# Side-chain substitutions in a minibinder against an Asgard transcriptional repressor

A phenylalanine lay at the heart of the site, projecting from an exposed target strand beside a helix bearing two isoleucines. The target was a transcriptional repressor from the Asgard archaea, and the binder a 64-residue miniprotein. All structures and binding outcomes here were computed predictions, with nothing measured at the bench.

Target sequence: MKPQKEDVARILRENGYRATSQRLAIYEALRTADSHPTVAAVHESVAEEHPTISLATVYKTLQIFTKVGLAREMALKEESTRYDLRDEAHINLICNMCGKIQDVFCENLRDINNAIEADTDFKVTGGSFEVYGMCGDCQNKQSE

Starting binder: FRRIREALQRLIAFLHRRLGLRFRSIRFEAREEIDPDTGRRSRTLIFILFFEGGFYVRMERFSN

Predicted structure:
Amino acid sequence: MKPQKEDVARILRENGYRATSQRLAIYEALRTADSHPTVAAVHESVAEEHPTISLATVYKTLQIFTKVGLAREMALKEESTRYDLRDEAHINLICNMCGKIQDVFCENLRDINNAIEADTDFKVTGGSFEVYGMCGDCQNKQSE
Amino acid sequence: FRRIREALQRLIAFLHRRLGLRFRSIRFEAREEIDPDTGRRSRTLIFILFFEGGFYVRMERFSN
Repeated sequence: MKPQKEDVARILRENGYRATSQRLAIYEALRTADSHPTVAAVHESVAEEHPTISLATVYKTLQIFTKVGLAREMALKEESTRYDLRDEAHINLICNMCGKIQDVFCENLRDINNAIEADTDFKVTGGSFEVYGMCGDCQNKQSE
Repeated sequence: FRRIREALQRLIAFLHRRLGLRFRSIRFEAREEIDPDTGRRSRTLIFILFFEGGFYVRMERFSN
């Protein structure tokens, strides 16, 4: 379940950040995105309402979201970092060849969080789960 | 670390059943970071599971 706007503002303030209208708009762009957007895609979406917003401001805000557990970076091959809202129940399948991202639901992730908290003093406040490999399309091309 | 191991074994079985991945090895890393703006300590656990065919899984868990 993804946090609502009011929860986002509270989380930002609790972590020492101002909950500016620009930052809230950036979060909403992530929440409403149909895909895993790049910094540029988020900036383009937010610029409709905030036309003077810089790419640097968007990038800095996304970094803040990752620090406070509202979002996560998805490290892909050299060109584009993508962002996704935190969701403890899904896995991102990432093709190393073409960059395609698919999502798979996996309830076992909660089991892992629970096990970490049971075996250590580590309290899980967020995370990511990425599977890197080669998608079926790329595998078919390679075997031809 | 018995509970963590058992949970990882179940995850590996899920990935095998759902995606056909065959487990090879695992690497664990832990790192610590202090936010220069707030001074808050954060920790990250990183699990990297390697599978046959060049597939791998990166799983991060954060604590603030």

The binder's third strand paired with the target strand from Thr125 to Tyr132. Its helix and strands together covered the target's Phe129, Ile112 and Ile116, and the start of its helix met target Asp119. Below, substituted positions are always the binder's, and other residues are the target's unless marked otherwise.

## Phe1Met

Phe1, just before the binder helix, rested on Thr120. The methionine candidate matched the starting design in silico and was not kept. Met1 made a backbone hydrogen bond to Asp119, while binder Arg3 lost its salt bridge there, perhaps an even trade.

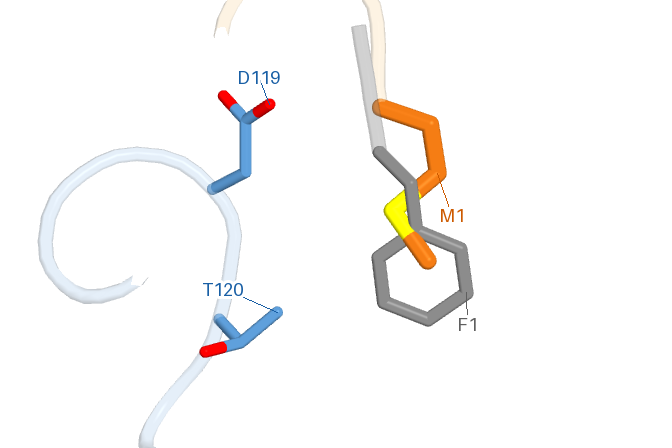
Phe1Met near Asp119 and Thr120, with the old side chain gray, the new one orange and target residues blue. The close-ups each come from a single predicted structure, whose polar contacts are dashed; the text follows the consensus of the predictions, so the two can differ.

## Arg18Ile

Arg18, late in the helix, leaned against Val104. Isoleucine made no appreciable difference in silico and was dropped. It found no lasting partner, suggesting that the arginine's contact was dispensable.

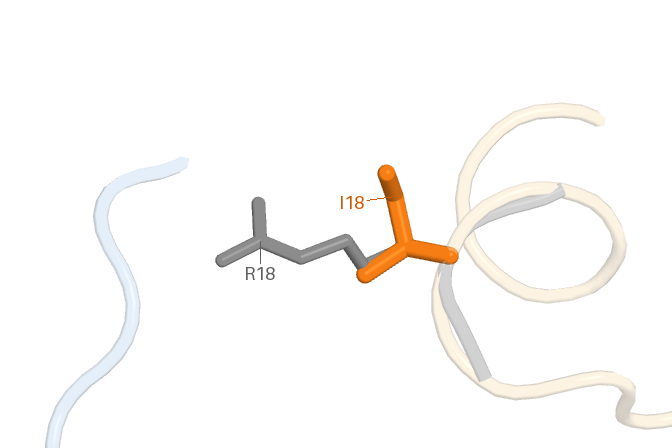
Arg18Ile, with the old binder laid onto the new pose and no target residue near enough to draw.

## Arg2Lys

Arg2 hydrogen-bonded to Asp119 through its backbone. This candidate tied with the running best, which stayed. Lysine preserved that bond, as expected of a main-chain interaction, while binder Arg3 exchanged its salt bridge for contact with Ala118.

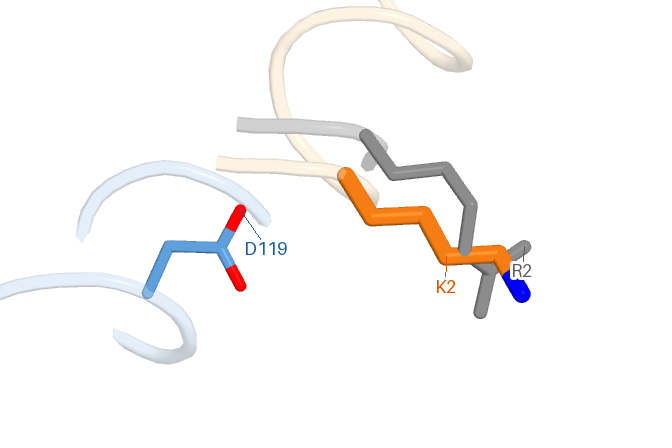
Arg2Lys beside target Asp119.

## Tyr56Trp + Phe62Tyr

At opposite ends of the pairing strand, Tyr56 lay against Tyr132, and Phe62 covered Gly126 and Gly127. The candidate outperformed the starting design in silico and became the running best. Both new rings kept those contacts and Tyr62 reached Arg86. Binder Leu15, Arg61 and Asn64 also gained contacts with Phe129, Gly127 and Thr125, respectively. The interface may have settled more closely, though neither substitution could be credited alone.

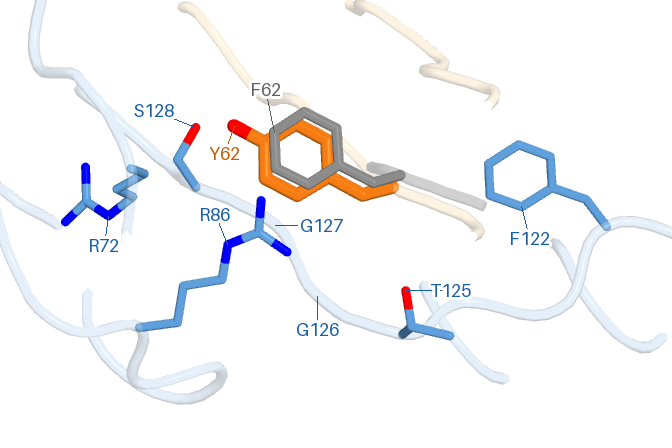
Phe62Tyr with target Arg86, Gly126 and Gly127.

## Phe14Glu + Phe55Trp + Trp56Tyr

Helical Phe14 touched Cys106 and Asn108, while on the strand Phe55 met Gly133 and Trp56 met Tyr132. The combination underperformed in silico and was discarded. Trp55 spread across Val131 to Met134 and Tyr56 held Tyr132, but Glu14 lost Cys106, and the recent gains at binder Leu15, Arg61 and Asn64 vanished. A carboxylate may have suited the largely nonpolar patch poorly, or the reversion at 56 may have cost something.

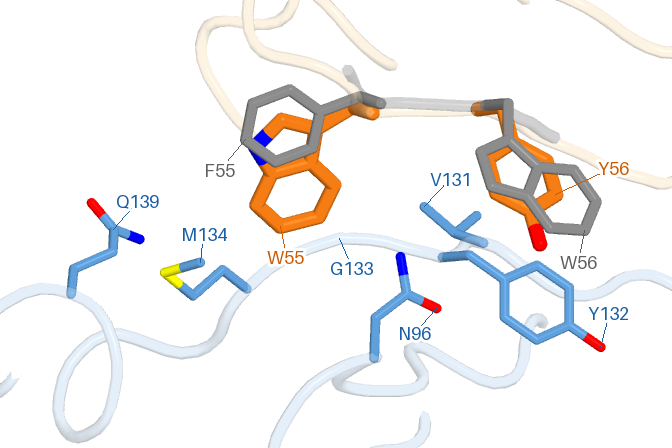
Phe55Trp and Trp56Tyr along target Val131 to Met134.

## Arg3Glu + Tyr62Asp

Arg3 touched Ala115 and formed a salt bridge with Asp119, and Tyr62 covered Arg86 and the glycine pair. This candidate underperformed badly in silico and was dropped. It had no reliable placement from which to read contacts. Repulsion from Asp119 and loss of the ring over the glycines were both plausible causes.

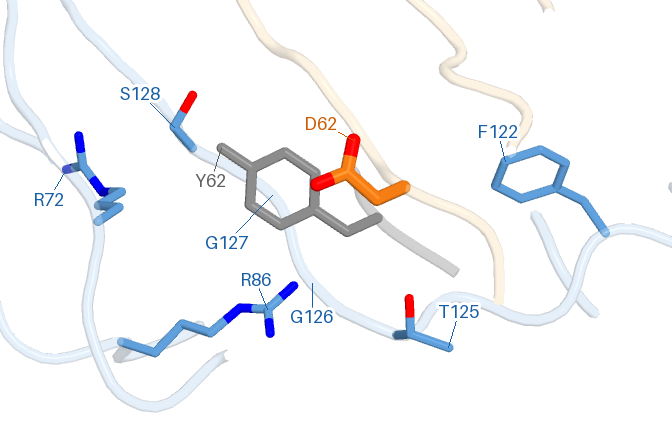
Tyr62Asp with target Arg86, Gly126 and Gly127.

## Ile4Val + Leu19Ala + Tyr62Trp

At either end of the helix, Ile4 sat against Ala115, Ile116 and Asp119, and Leu19 against Leu93. Tyr62 lay on the glycines. The running best far outperformed this candidate in silico and remained. Val4 kept its partners and Trp62 added Arg72 and Ser128, but Ala19 no longer reached Leu93. Thinner helix packing or an oversized ring could have been responsible.

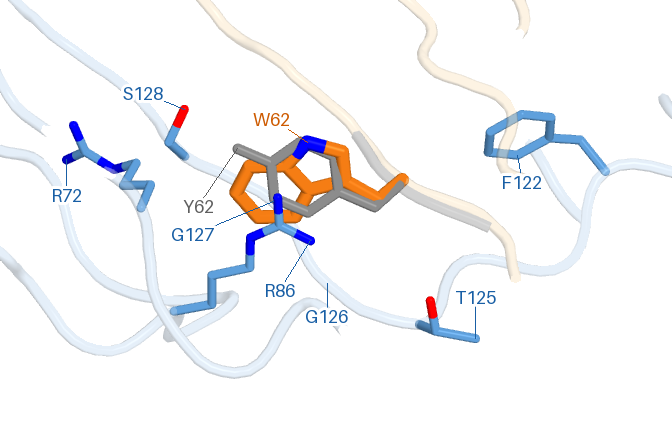
Tyr62Trp among target Arg72, Arg86 and Gly126 to Ser128.

## Leu11Ala + Arg43Trp

Leu11, in mid-helix, bridged Ile112 and Phe129. Arg43, on the second strand, paired with Asp121 and touched Phe122. Replacing both underperformed severely in silico, and neither was kept. Ala11 only grazed Ile112, and Trp43 retained Phe122 without the salt bridge. A hollow in the hydrophobic core, the missing charge pair, or both probably explained it.

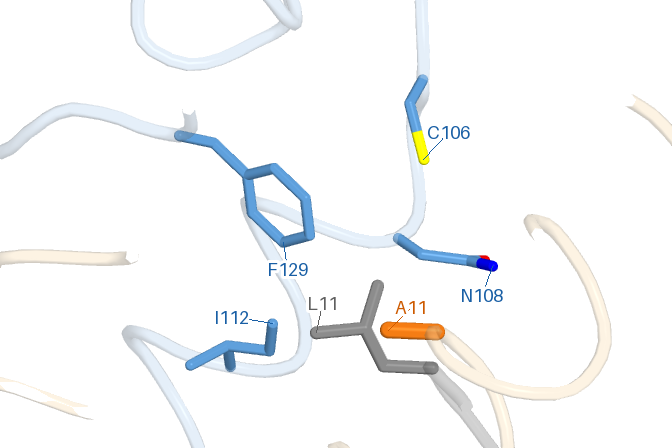
Leu11Ala facing target Ile112 and Phe129.

## Asp35Tyr + Phe55Leu

Asp35, on the first strand, brushed Lys67, and Phe55 rested on Gly133. The outcome was level in silico, so the running best stood. Tyr35 had no stable partner, Leu55 scarcely met Tyr132, and binder Trp56 and Arg58 lost their backbone pairing. New helix contacts, including binder Leu11 with Asn108 and Leu109, may have compensated.

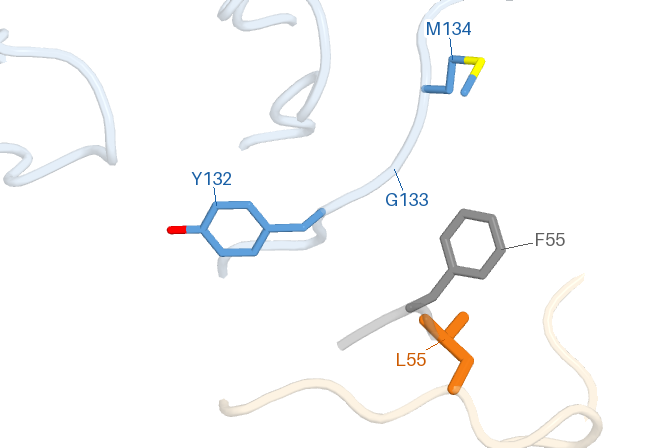
Phe55Leu near target Tyr132, Gly133 and Met134.

## Ser63Asp

Ser63, closing the third strand, touched Phe122 and hydrogen-bonded to the Lys123 backbone. Aspartate outperformed it in silico and was carried forward. Asp63 kept both interactions and also lay against Lys123. A negative charge beside that lysine may have helped, although no salt bridge appeared.

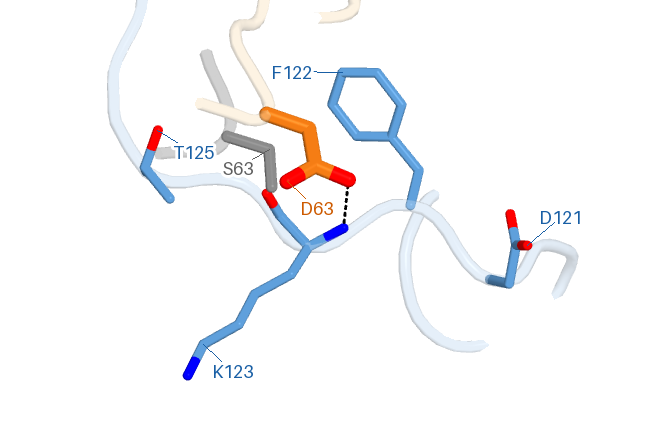
Ser63Asp beside target Phe122 and Lys123.

## Arg61Tyr + Tyr62Phe

Arg61 hydrogen-bonded to Asn113 and the Ser128 backbone while touching Ile116 and Gly127, next to Tyr62 on the glycines. The pair underperformed by a wide margin in silico and was rejected. Phe62 kept the tyrosine's contacts. Tyr61 met Ile112, Ile116 and Phe129 but made neither hydrogen bond, and binder Leu8, Leu45 and Phe47 lost touch with the isoleucines, making position 61 the likelier cause.

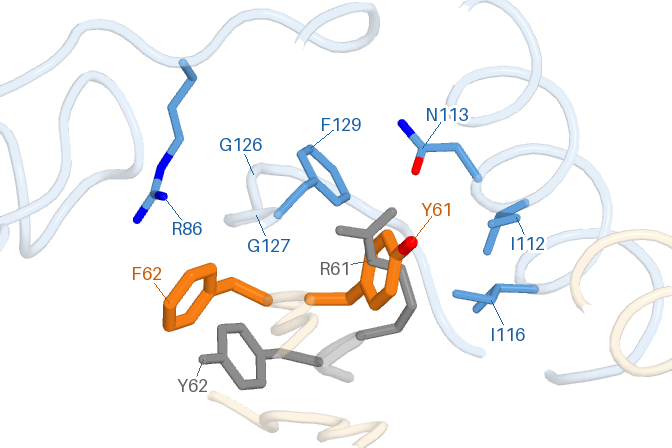
Arg61Tyr and Tyr62Phe with target Ile112, Asn113, Ile116, Gly126 and Gly127.

## Glu60Asp

Glu60 paired with Ser128, backbone to backbone. Shortening it by one methylene underperformed sharply in silico, so glutamate stayed. The pairing survived, and the peripheral shifts, including a lost hydrogen bond from binder Arg43 to Asp121, did not explain so large a drop. Aspartate's low strand propensity was one possibility.

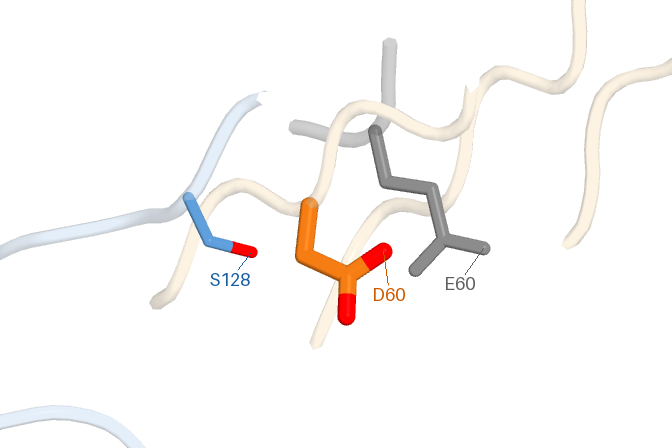
Glu60Asp opposite target Ser128.

## Phe14Trp + Phe55Trp

Phe14 lay on Cys106 and Asn108, and Phe55 on Gly133. With two tryptophans, the candidate outperformed the running best in silico and replaced it. Trp14 added Ile91 and Val104, and Trp55 added Val131, so the larger rings probably buried more nonpolar surface. Trp55 had also appeared in an underperforming candidate, and its own share remained unknown.

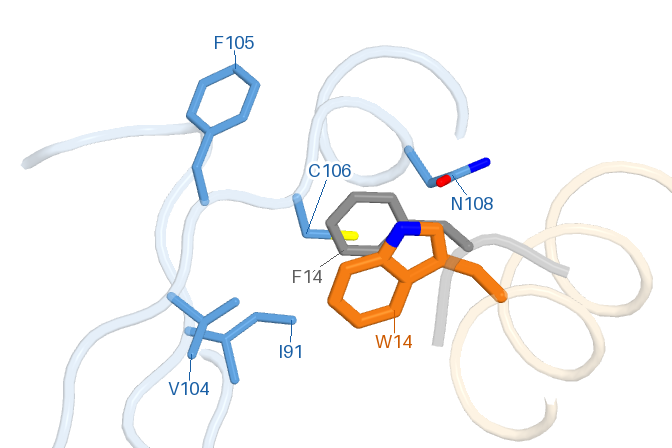
Phe14Trp against target Ile91, Val104, Cys106 and Asn108.

## Arg61Tyr

Arg61 still linked Asn113 to the Ser128 backbone. On its own, tyrosine underperformed in silico and was not adopted. It touched Ile112, Ile116 and Phe122, but both hydrogen bonds disappeared and binder Leu8 again left Ile112. Aromatic packing apparently could not replace the arginine's polar link between target helix and strand.

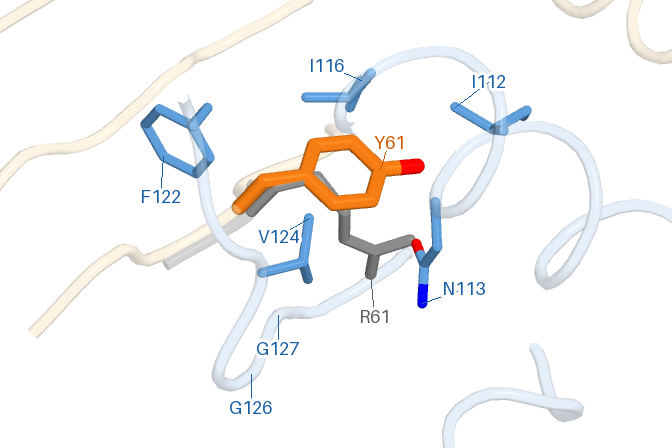
Arg61Tyr among target Ile112, Asn113, Ile116 and Phe122.

## Phe1Met + Glu32Ala + Val57Ala

Phe1 now made a backbone hydrogen bond to Asp119, Glu32 on the first strand had no consistent partner, and Val57 faced Phe129 and Val131. This candidate outperformed the running best in silico, and all three substitutions were kept. Their own contacts were unchanged, but binder Leu11 gained Leu109 and binder Trp55 gained Tyr132, while binder Arg10 lost a salt bridge to Asp111. The smaller Ala57 may have allowed a closer fit, but the contacts gave no clear explanation.

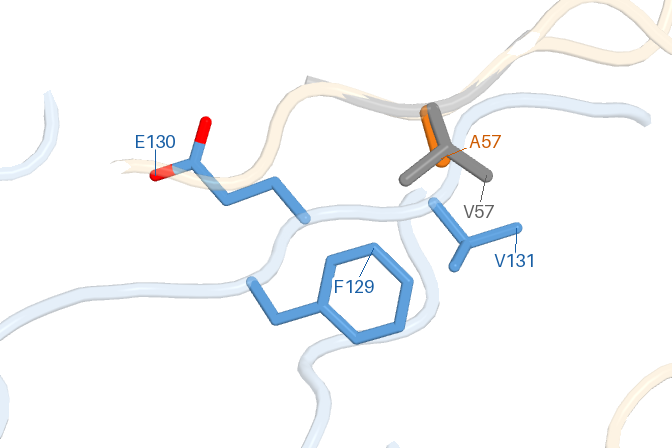
Val57Ala beside target Phe129, Glu130 and Val131.

## Ala57Pro + Arg58Gln + Arg61Glu

Ala57 touched Phe129 and Val131, Arg58 paired with the Glu130 backbone, and Arg61 held Asn113 and Ser128. The candidate underperformed heavily in silico and was abandoned. Its position on the target was too uncertain to assign contacts. Proline, lacking an amide hydrogen, may have disrupted the strand, and glutamate could not have donated the arginine's hydrogen bonds.

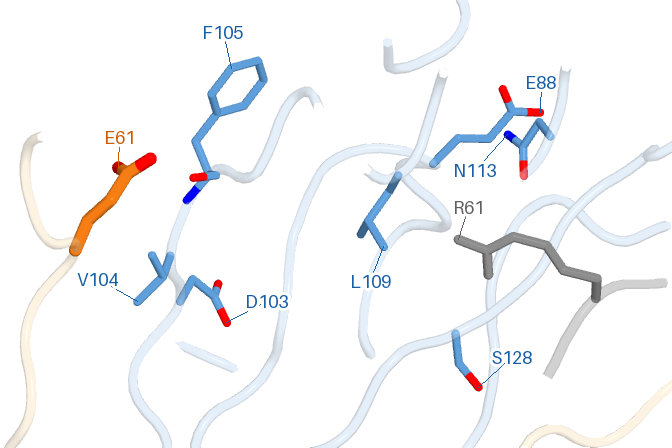
Arg61Glu, laid onto the earlier design's pose, with target Leu109, Asn113 and Ser128.

## Leu8Val + Leu19Phe

On the helix, Leu8 contacted Ile112 and Leu19 contacted Leu93. The candidate drew even in silico and was set aside. Both contacts persisted, and Phe19 reached Val104 as binder Trp14 lost it, suggesting that packing was merely redistributed.

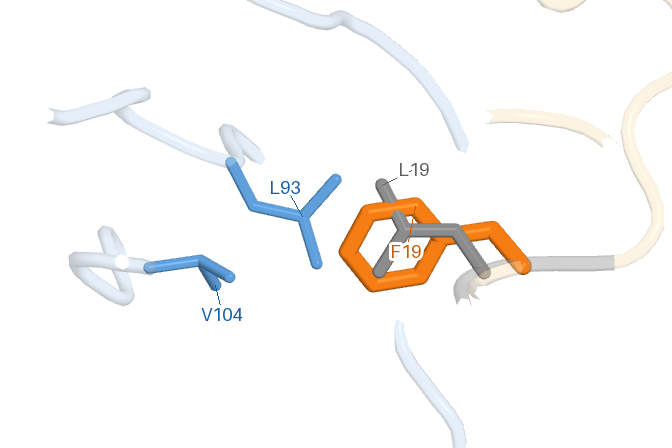
Leu19Phe near target Leu93 and Val104.

## Leu49Phe

Leu49, on the second strand, made no sustained target contact. Phenylalanine neither outperformed nor underperformed it in silico, and leucine stayed. The ring reached Phe129, which was perhaps already well enough covered.

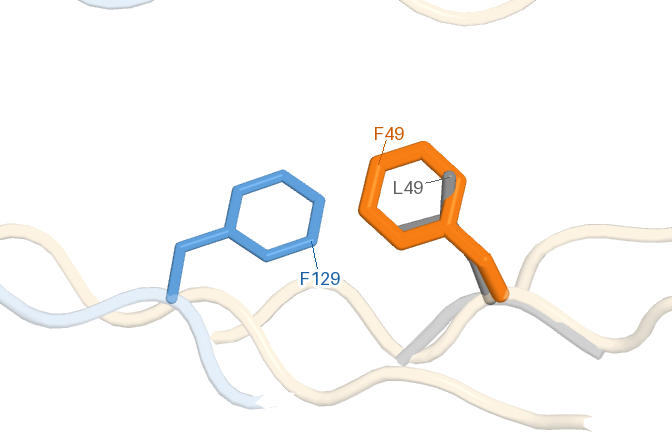
Leu49Phe beside target Phe129.

## Leu49Phe + Tyr62Phe

Leu49 still lacked a partner, and Tyr62 covered the glycines. In silico the pair was on a par with the running best, which was retained. Phe49 again met Phe129, and Phe62 preserved the tyrosine's contacts. Since Leu49Phe alone had been neutral, the hydroxyl at 62 probably mattered little.

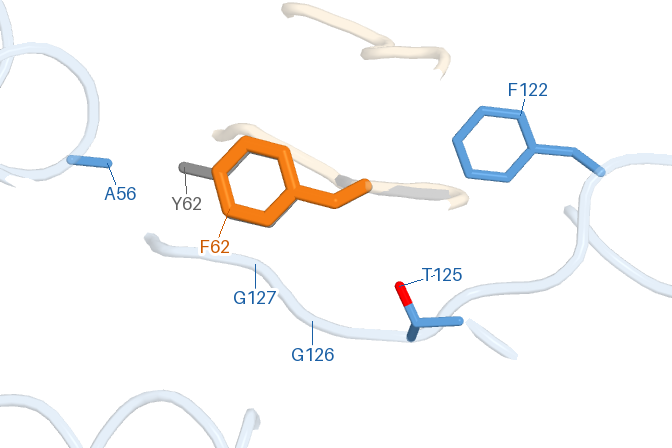
Tyr62Phe over target Gly126 and Gly127, with the old binder laid onto the new pose.

## The resulting design and the target's preferences

The overall best carried Phe1Met + Phe14Trp + Glu32Ala + Phe55Trp + Tyr56Trp + Val57Ala + Phe62Tyr + Ser63Asp. It far outperformed the starting design in silico, with a confidently predicted interface.

Final binder: MRRIREALQRLIAWLHRRLGLRFRSIRFEARAEIDPDTGRRSRTLIFILFFEGGWWARMERYDN

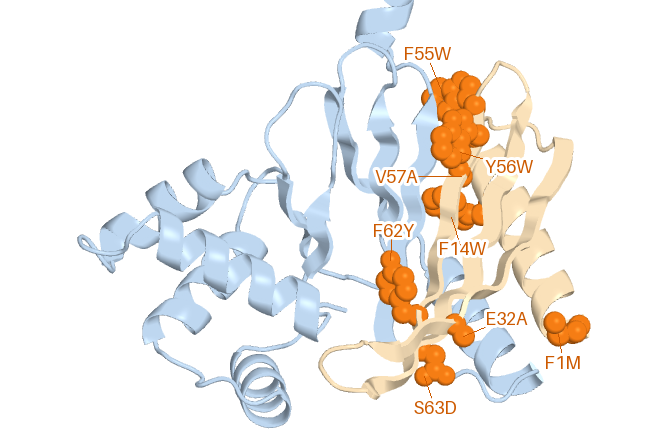
The final complex, with the target pale blue, the binder pale orange and side chains differing from the start as orange spheres.

The predictions favored a binder strand paired along target Thr125 to Tyr132, backed by hydrophobic side chains at binder positions 4, 8, 11, 15, 45, 47 and 59 over target Ile112, Ile116 and Phe129. Single substitutions gave the clearest preferences: glutamate over aspartate at 60, hydrogen-bonding arginine over tyrosine at 61, and aspartate over serine at 63. Phenylalanine or tyrosine at 62 suited the flat glycine pair. Tryptophans at 14, 55 and 56 and alanine at 57 were favored only in combinations.

The predictions also argued against candidates with alanine at 11 or 19, acids at 3, 14, 61 or 62, tryptophan at 43 or 62, or proline at 57, although none of these was tested alone. Extra contacts did not reliably improve predicted binding, and the favored designs kept both the hydrophobic core and the polar bridge at 61 intact.